Scientist: The target is a HicB-like antitoxin domain protein from the Terrabacteria group: MKTNSQLKHQSLEYYLSLKYPMSIYPEEDGGYTVIIPDLPGCMSQGDNLEEAIENINEARELWIETVYCSGKKQIPLPSKLISIINS

The starting design is a 94-residue minibinder: RRHNRLRITNLSSAPVDATIAIRIVNGKLVELEIRPASGTARFRFEFFLSDGRLIDSFEEELSADNPVDGIVVAARAVSRDDVEIVNDDEIELQ

Backbone model:
């Protein structure tokens, strides 16, 4: 059977470069929880927004590397809104 | 402090003998894998903010013969004590 990279035409680097929308939830203690809805189970938190964004980027890379290396599921592409193209 | 929670529900019709492997770094969940001992089982994963709001939910079907090695819950917002297993007494938390 051909390798997943040949069948999918996409490298790990390609997926790591994709830009995913994030959902940011301010918490009562002043911190933030962040999830990436397109990547189920990808979430992190931080004491301030800068920290939370750094942590979610690490979580995203872990999520993508693990799924890519497993070869058993396709990595979801980022949700895109066609209206952005026309602005 | 923030006590975000993860609830794992066995959606199969009977208890499933399975092992949950959780990797914890600095007190936070980094990776989670579920391996049924035999057969196939379906699970629902639900993530909550500390105030109880559900913010992420998904389902996965896992099997011992072809486990999904890519069930990565990169939930750096959840500690080991914040993981709840529902509807199964046979699941072991490692």
């Amino acid at each position: 059977m051909k390798t997943n990279s040949q069948l999918k035409h996409q490298s790990l680097e390609y997926y790591l470069s994709l830009k995913y929308p994030m959902s940011i939830y301010p918490e009562e203690d002043g911190g933030y929880t962040v999830i990436i809805p397109d990547l189920p189970g990808c979430m992190s938190q931080g004491d301030n927004l800068e920290e939370a964004i750094e942590n979610i980027n690490e979580a995203r890379e872990l999520w993508i590397e693990t799924v890519y290396c497993s070869g058993k599921k396709q990595i979801p592409l980022p949700s895109k809104l066609i209206s952005i193209i026309n602005s | 402090r923030r006590h975000n929670r993860l609830r794992i529900t066995n959606l199969s019709s009977a208890p499933v003998d399975a092992t949950i492997a959780i990797r914890i770094v600095n007190g936070k969940l980094v990776e989670l894998e579920i391996r049924p001992a035999s057969g196939t089982a379906r699970f629902r994963f639900e993530f909550f903010l500390s105030d109880g709001r559900l913010i992420d939910s998904f389902e996965e079907e896992l099997s011992a013969d072809n486990p999904v090695d890519g069930i990565v819950v990169a939930a750096r917002a959840v500690s080991r004590d914040d993981v709840e297993i529902v509807n199964d007494d046979e699941i072991e938390l490692q």

How does it sit?

Colleague: All structures and outcomes here are computed, not measured, so real binding may differ. Binder strand 6 meets the target's strand edge, where binder A74 makes a backbone hydrogen bond with target G41. Binder F47, L49, I55 and F58 cover target Y25, T33, I35, P40, G41 and M43, with salt bridges around them.

Scientist: The first trial is N4H+R76V+A77G. What happens?

Colleague: Binder N4 hydrogen-bonds to target T33, R76 grazes the target, and A77 rests on its M43 and S44. The trial ranks higher and becomes the baseline. V76 pairs its backbone with target M43 and Q45 and nestles against helix residues N55, E58 and A59, while H4 and G77 touch only lightly. Strand-favoring valine plausibly extends the pairing, though no mutation is isolated.

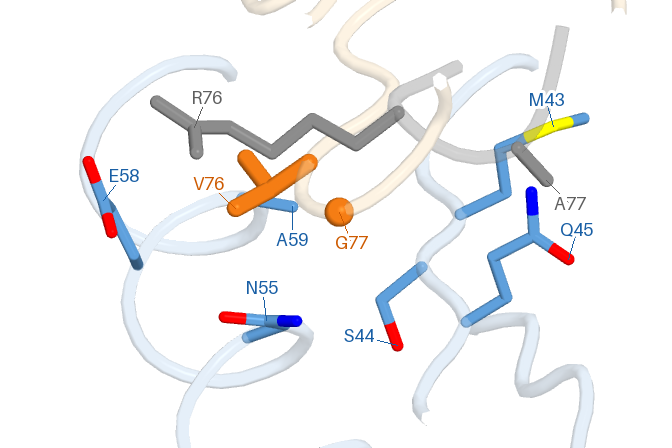
R76V+A77G near target M43, Q45 and N55, with old side chains gray, new ones orange and target residues blue. Here and below, any dashes link polar atoms that lie close in one sampled model; the description keeps to bonds found in a majority of the models.

Scientist: What about E31I+D51S+V78I+S79P?

Colleague: Binder E31 brushes target L62 and T66, D51 lies near target E28, V78 touches target Q45, and S79 has no stable partner. This ranks higher, so all four carry forward. On the target, I31 meets L62, I78 spans M43 to Q45, and P79 touches Q45. Added nonpolar contact and relief of repulsion with E28 may both help.

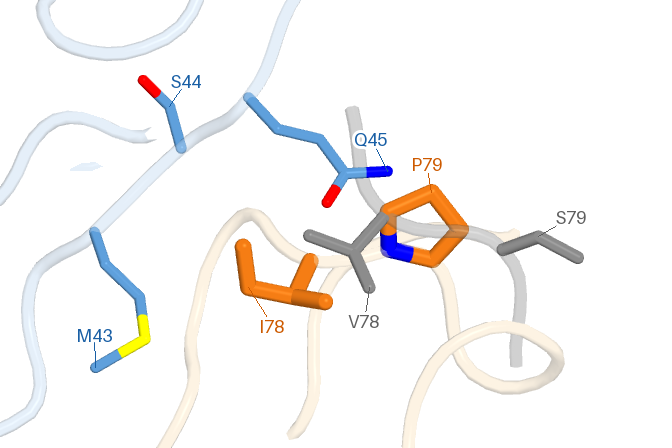
V78I+S79P beside target M43, S44 and Q45.

Scientist: And R2H+V76L?

Colleague: Binder R2 forms salt bridges with target D29 and D47. In this baseline, V76 pairs with target G41 and M43 and touches L62. The variant ranks lower and is dropped. H2 loses the bridges and L76 the pairing, and either loss could matter.

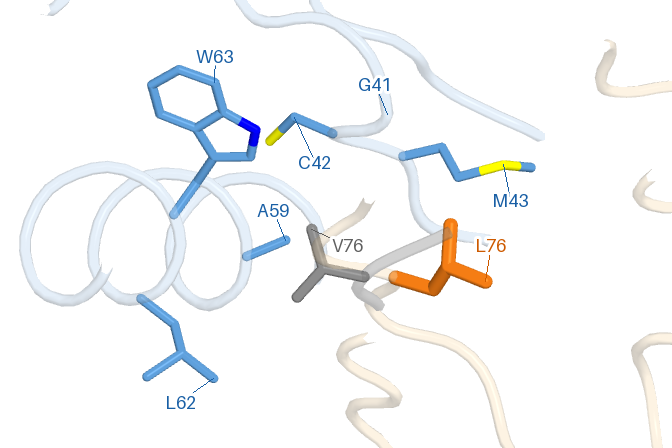
V76L near target G41, M43 and L62.

Scientist: How does N26D+D56F fare?

Colleague: Binder N26 has no lasting contact, while D56 hydrogen-bonds to target G41's backbone and touches M43. It ranks higher, giving a new baseline. D26 stays unengaged, but F56 lies on target I35, G41 and M43. A ring probably suits that nonpolar patch better than a charge.

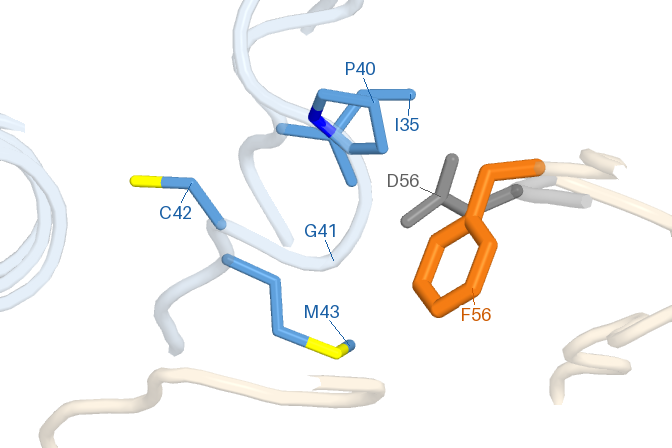
D56F beside target I35, G41 and M43.

Scientist: What does R1V+A74R do?

Colleague: Binder R1 has no stable partner. A74 pairs with target G41 and M43 and sits against L62 and W63. The result ranks far lower. R74 keeps those contacts and adds target T66, but binder I31, I55 and V68 lose packing. A long side chain here may wedge the surfaces apart.

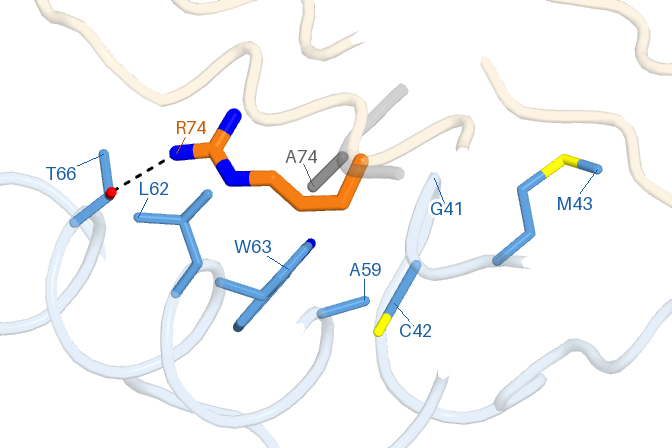
A74R near target L62, W63 and T66.

Scientist: And V72H+A74T?

Colleague: Binder V72 skims target P40 and G41, and A74 sits as before. This pair ranks lower. H72 reaches target T66, and T74 adds target A59 while keeping its pairing. The contacts don't explain the drop.

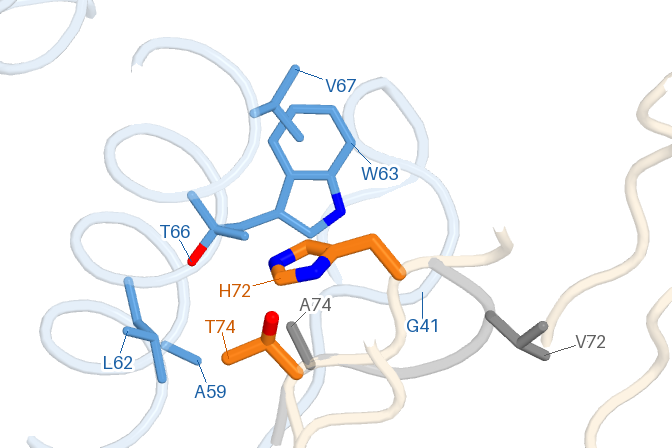
V72H+A74T near target A59, L62, W63 and T66.

Scientist: What about V68E+A75L+G77A+P79N?

Colleague: Binder V68 rests on target V67 and S70, and the other three make glancing contacts. The design ranks far lower. E68 moves to target K72, L75 meets target M43, and binder V76 loses its backbone bond to target Q45. Extra bulk on either side of V76 may disturb the pairing.

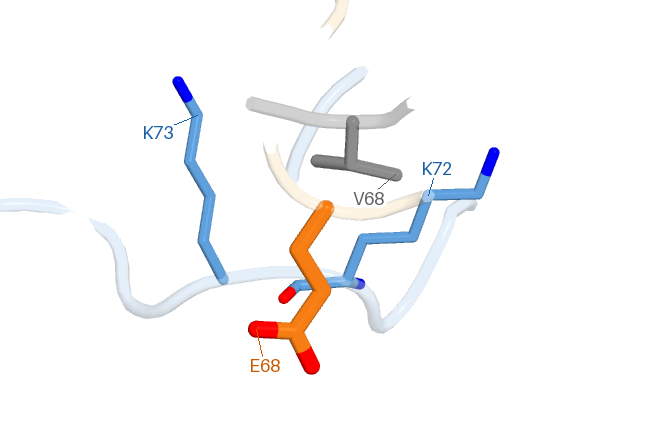
V68E near target K72 and K73, with the old binder overlaid on the new pose.

Scientist: How about L49Y+N66Y+D69Y?

Colleague: Binder L49 covers target Y25 and T33, N66 touches target K72, and D69 grazes target K73. The tyrosines together rank far lower. Y49 shifts to target E27, Y66 disengages, and Y69 makes little contact. Lost packing is the likely cost.

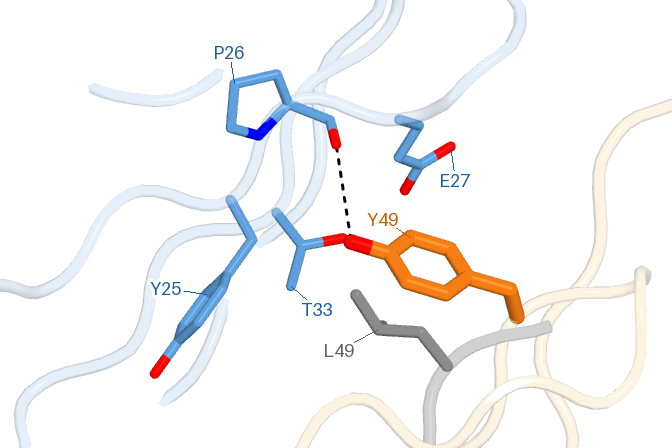
L49Y near target Y25, E27 and T33.

Scientist: What comes of V68F+A75R?

Colleague: Binder V68 lies on target V67 and S70, while A75 brushes target M43, A59 and L62. This ranks far lower. The binder shifts, R75 meets target Q45, and backbone bonds to target G41 and M43 are lost. The larger side chains apparently don't fit the original pose.

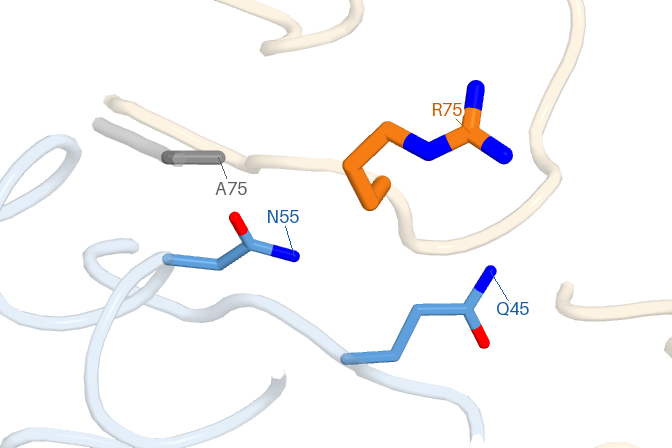
A75R near target Q45 and N55, with the old binder overlaid on the new pose.

Scientist: And I55L+F56A+F58I+I78E?

Colleague: Binder I55, F56 and F58 cover target Y25, I35, P40, G41 and M43, and I78 spans target M43 to Q45. The combination ranks far lower. The binder can't be placed reliably, so its new contacts are unknown. Removing so much nonpolar surface is a plausible cause.

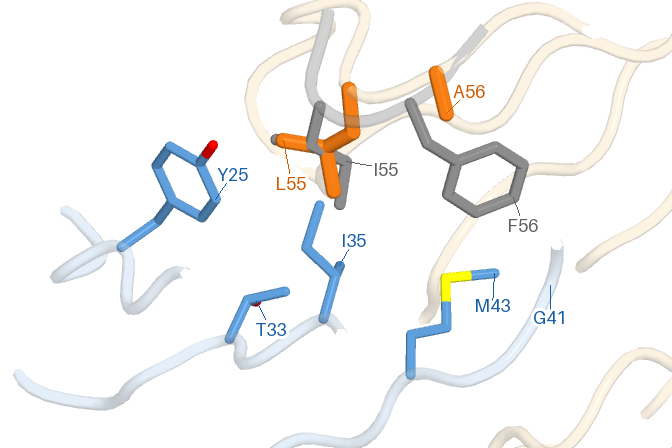
I55L+F56A with target Y25, I35, G41 and M43.

Scientist: What happens with R23V+I55Y?

Colleague: Binder R23 just reaches target L62, and I55 sits on target Y25 and I35. The trial ranks far lower. Y55 keeps both partners and adds target T33, while V23 is unengaged and binder I78 loses target S44. These small changes leave the large drop unexplained.

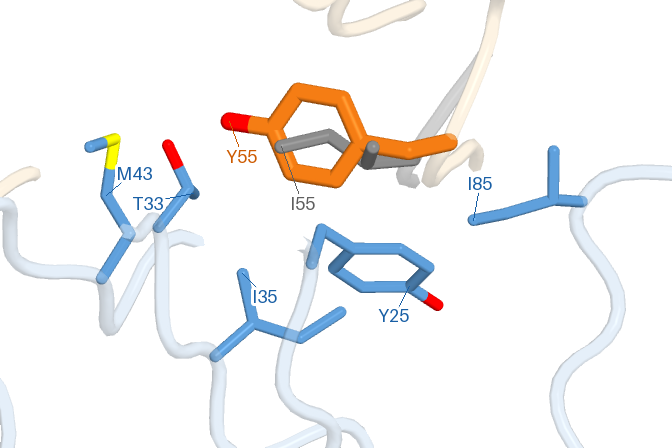
I55Y beside target Y25, T33 and I35.

Scientist: And A74E+V76E?

Colleague: Both original residues pair with the target's strand edge and face its helix. With glutamates, the design ranks far lower. The pose shifts, E74 moves to target S44 and Q45, and both positions lose their pairing. Burying charges there is probably too costly.

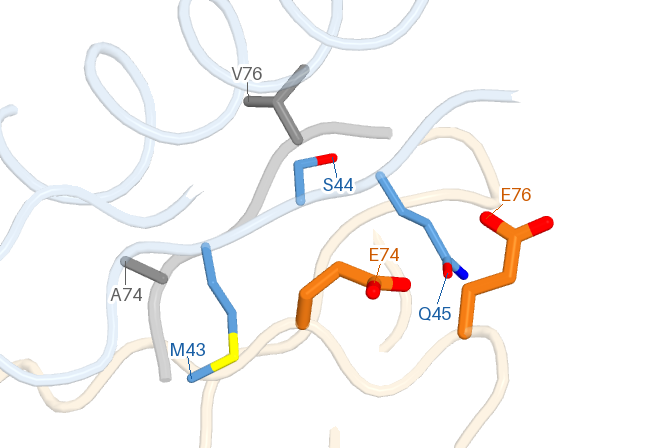
A74E+V76E near target M43, S44 and Q45, with the old binder overlaid on the new pose.

Scientist: How does R1N+L49R+V68Y do?

Colleague: Binder R1 is unengaged, L49 covers target Y25 and T33, and V68 touches target V67 and S70. It ranks lower. R49 gains hydrogen bonds and salt bridges with target E27 and D29, but binder R2 loses those partners, and Y68 keeps only S70. The arginines seem to compete for one acidic patch.

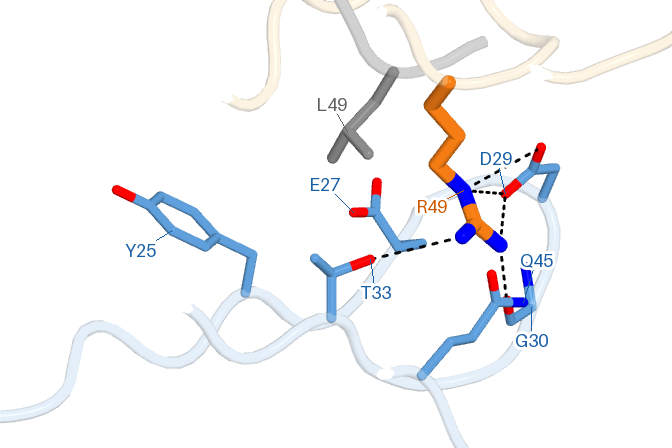
L49R near target Y25, E27, D29 and Q45.

Scientist: What about F47V+I55E+A75I?

Colleague: Binder F47 rests on target M43, which A75 grazes, and I55 covers target Y25 and I35. This set ranks far lower. V47 and I75 both touch M43, but E55 loses contact, suggesting that a charge suits the nonpolar patch poorly.

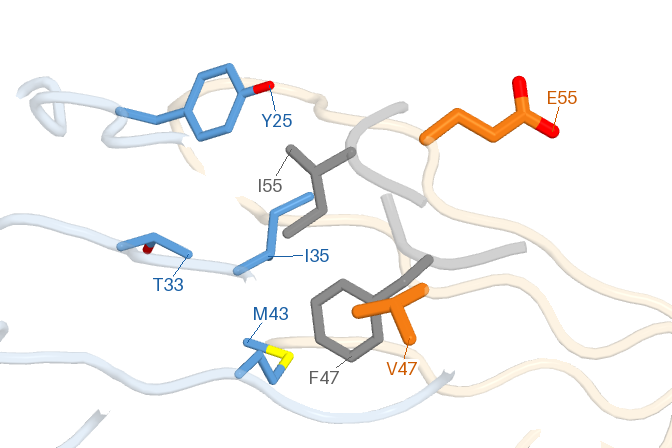
F47V+I55E near target Y25, I35 and M43.

Scientist: And V73I+A75L+G77A+I78A?

Colleague: Binder V73 and I78 both contact target M43, with I78 extending to Q45, while A75 and G77 touch lightly. The variant ranks far lower. L75 meets M43, but I73 moves to target G41 and A78 only skims Q45. Losing isoleucine's reach and crowding the strand may both contribute.

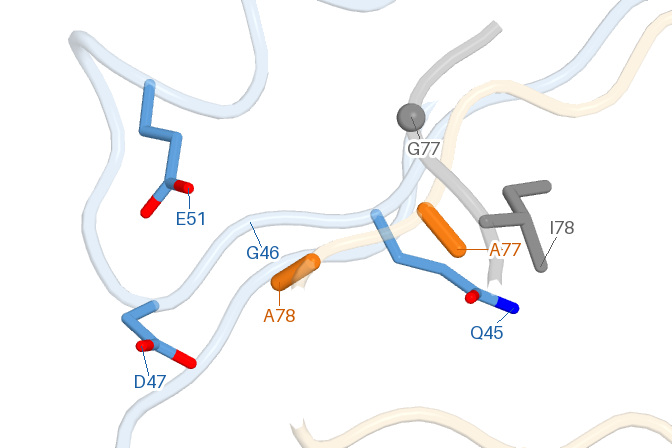
G77A+I78A near target Q45, D47 and E51, with the old binder overlaid on the new pose.

Scientist: What does R53L+D69N+P79V change?

Colleague: Binder R53 leans on target Y25, while D69 and P79 brush target K73 and Q45, respectively. The result ranks far lower. L53 and V79 disengage, N69 stays marginal, and binder I55 and V68 lose packing. These loops may help position the main interface.

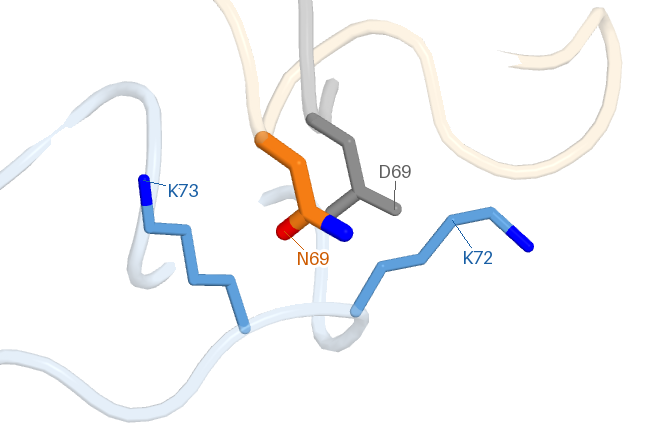
D69N near target K72 and K73.

Scientist: And D69W+V76H?

Colleague: Binder D69 grazes target K73, and V76 pairs with target M43 and Q45. This ranks far lower. In a shifted pose, W69 lies on target T66, V67 and S70, and H76 trades its pairing for a hydrogen bond to target E51. The new contacts apparently can't replace the strand pairing.

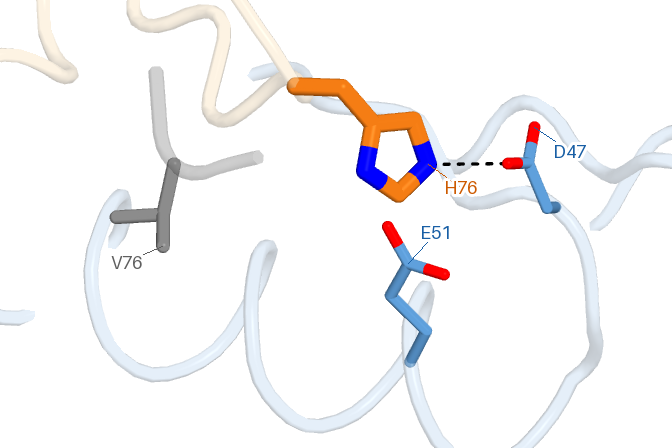
V76H near target D47 and E51, with the old binder overlaid on the new pose.

Scientist: Which design is best overall?

Colleague: The one carrying N4H+N26D+E31I+D51S+D56F+R76V+A77G+V78I+S79P. It ranks far higher than the start, with a confidently predicted interface: RRHHRLRITNLSSAPVDATIAIRIVDGKLVILEIRPASGTARFRFEFFLSSGRLIFSFEEELSADNPVDGIVVAAVGIPRDDVEIVNDDEIELQ

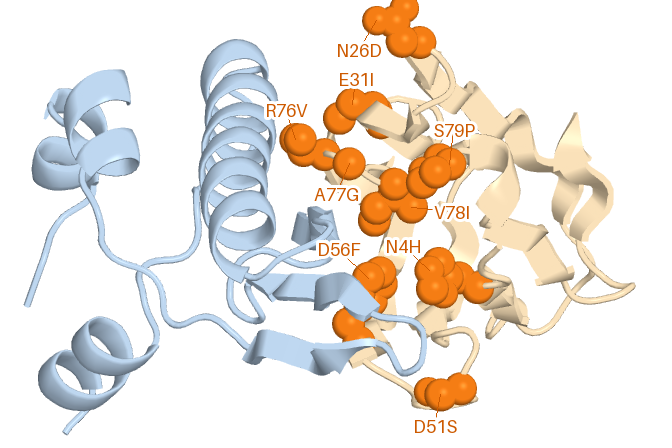
The final complex, with the target pale blue, the binder pale orange and side chains that differ from the start as orange spheres.

Scientist: So what does this target want from a binder?

Colleague: The predictions favor a strand whose backbone pairs with target G41, M43 and Q45, with compact, nonpolar binder A74 and V76 facing the helix and small residues at 75 and 77. Around it, they favor hydrophobic cover: binder L49 and I55 on target Y25, F56 on target I35 and M43, I78 along target M43 to Q45, and I31 and V68 on the helix. Charges fit at the rim, where binder R2 meets target D29 and binder E60 meets target K73.

Because mutations come in groups, each position's preference is an inference. Still, the predictions disfavor larger or charged side chains at binder 74 to 76, acids or smaller residues in the hydrophobic cover, and new contacts gained at the expense of backbone pairing.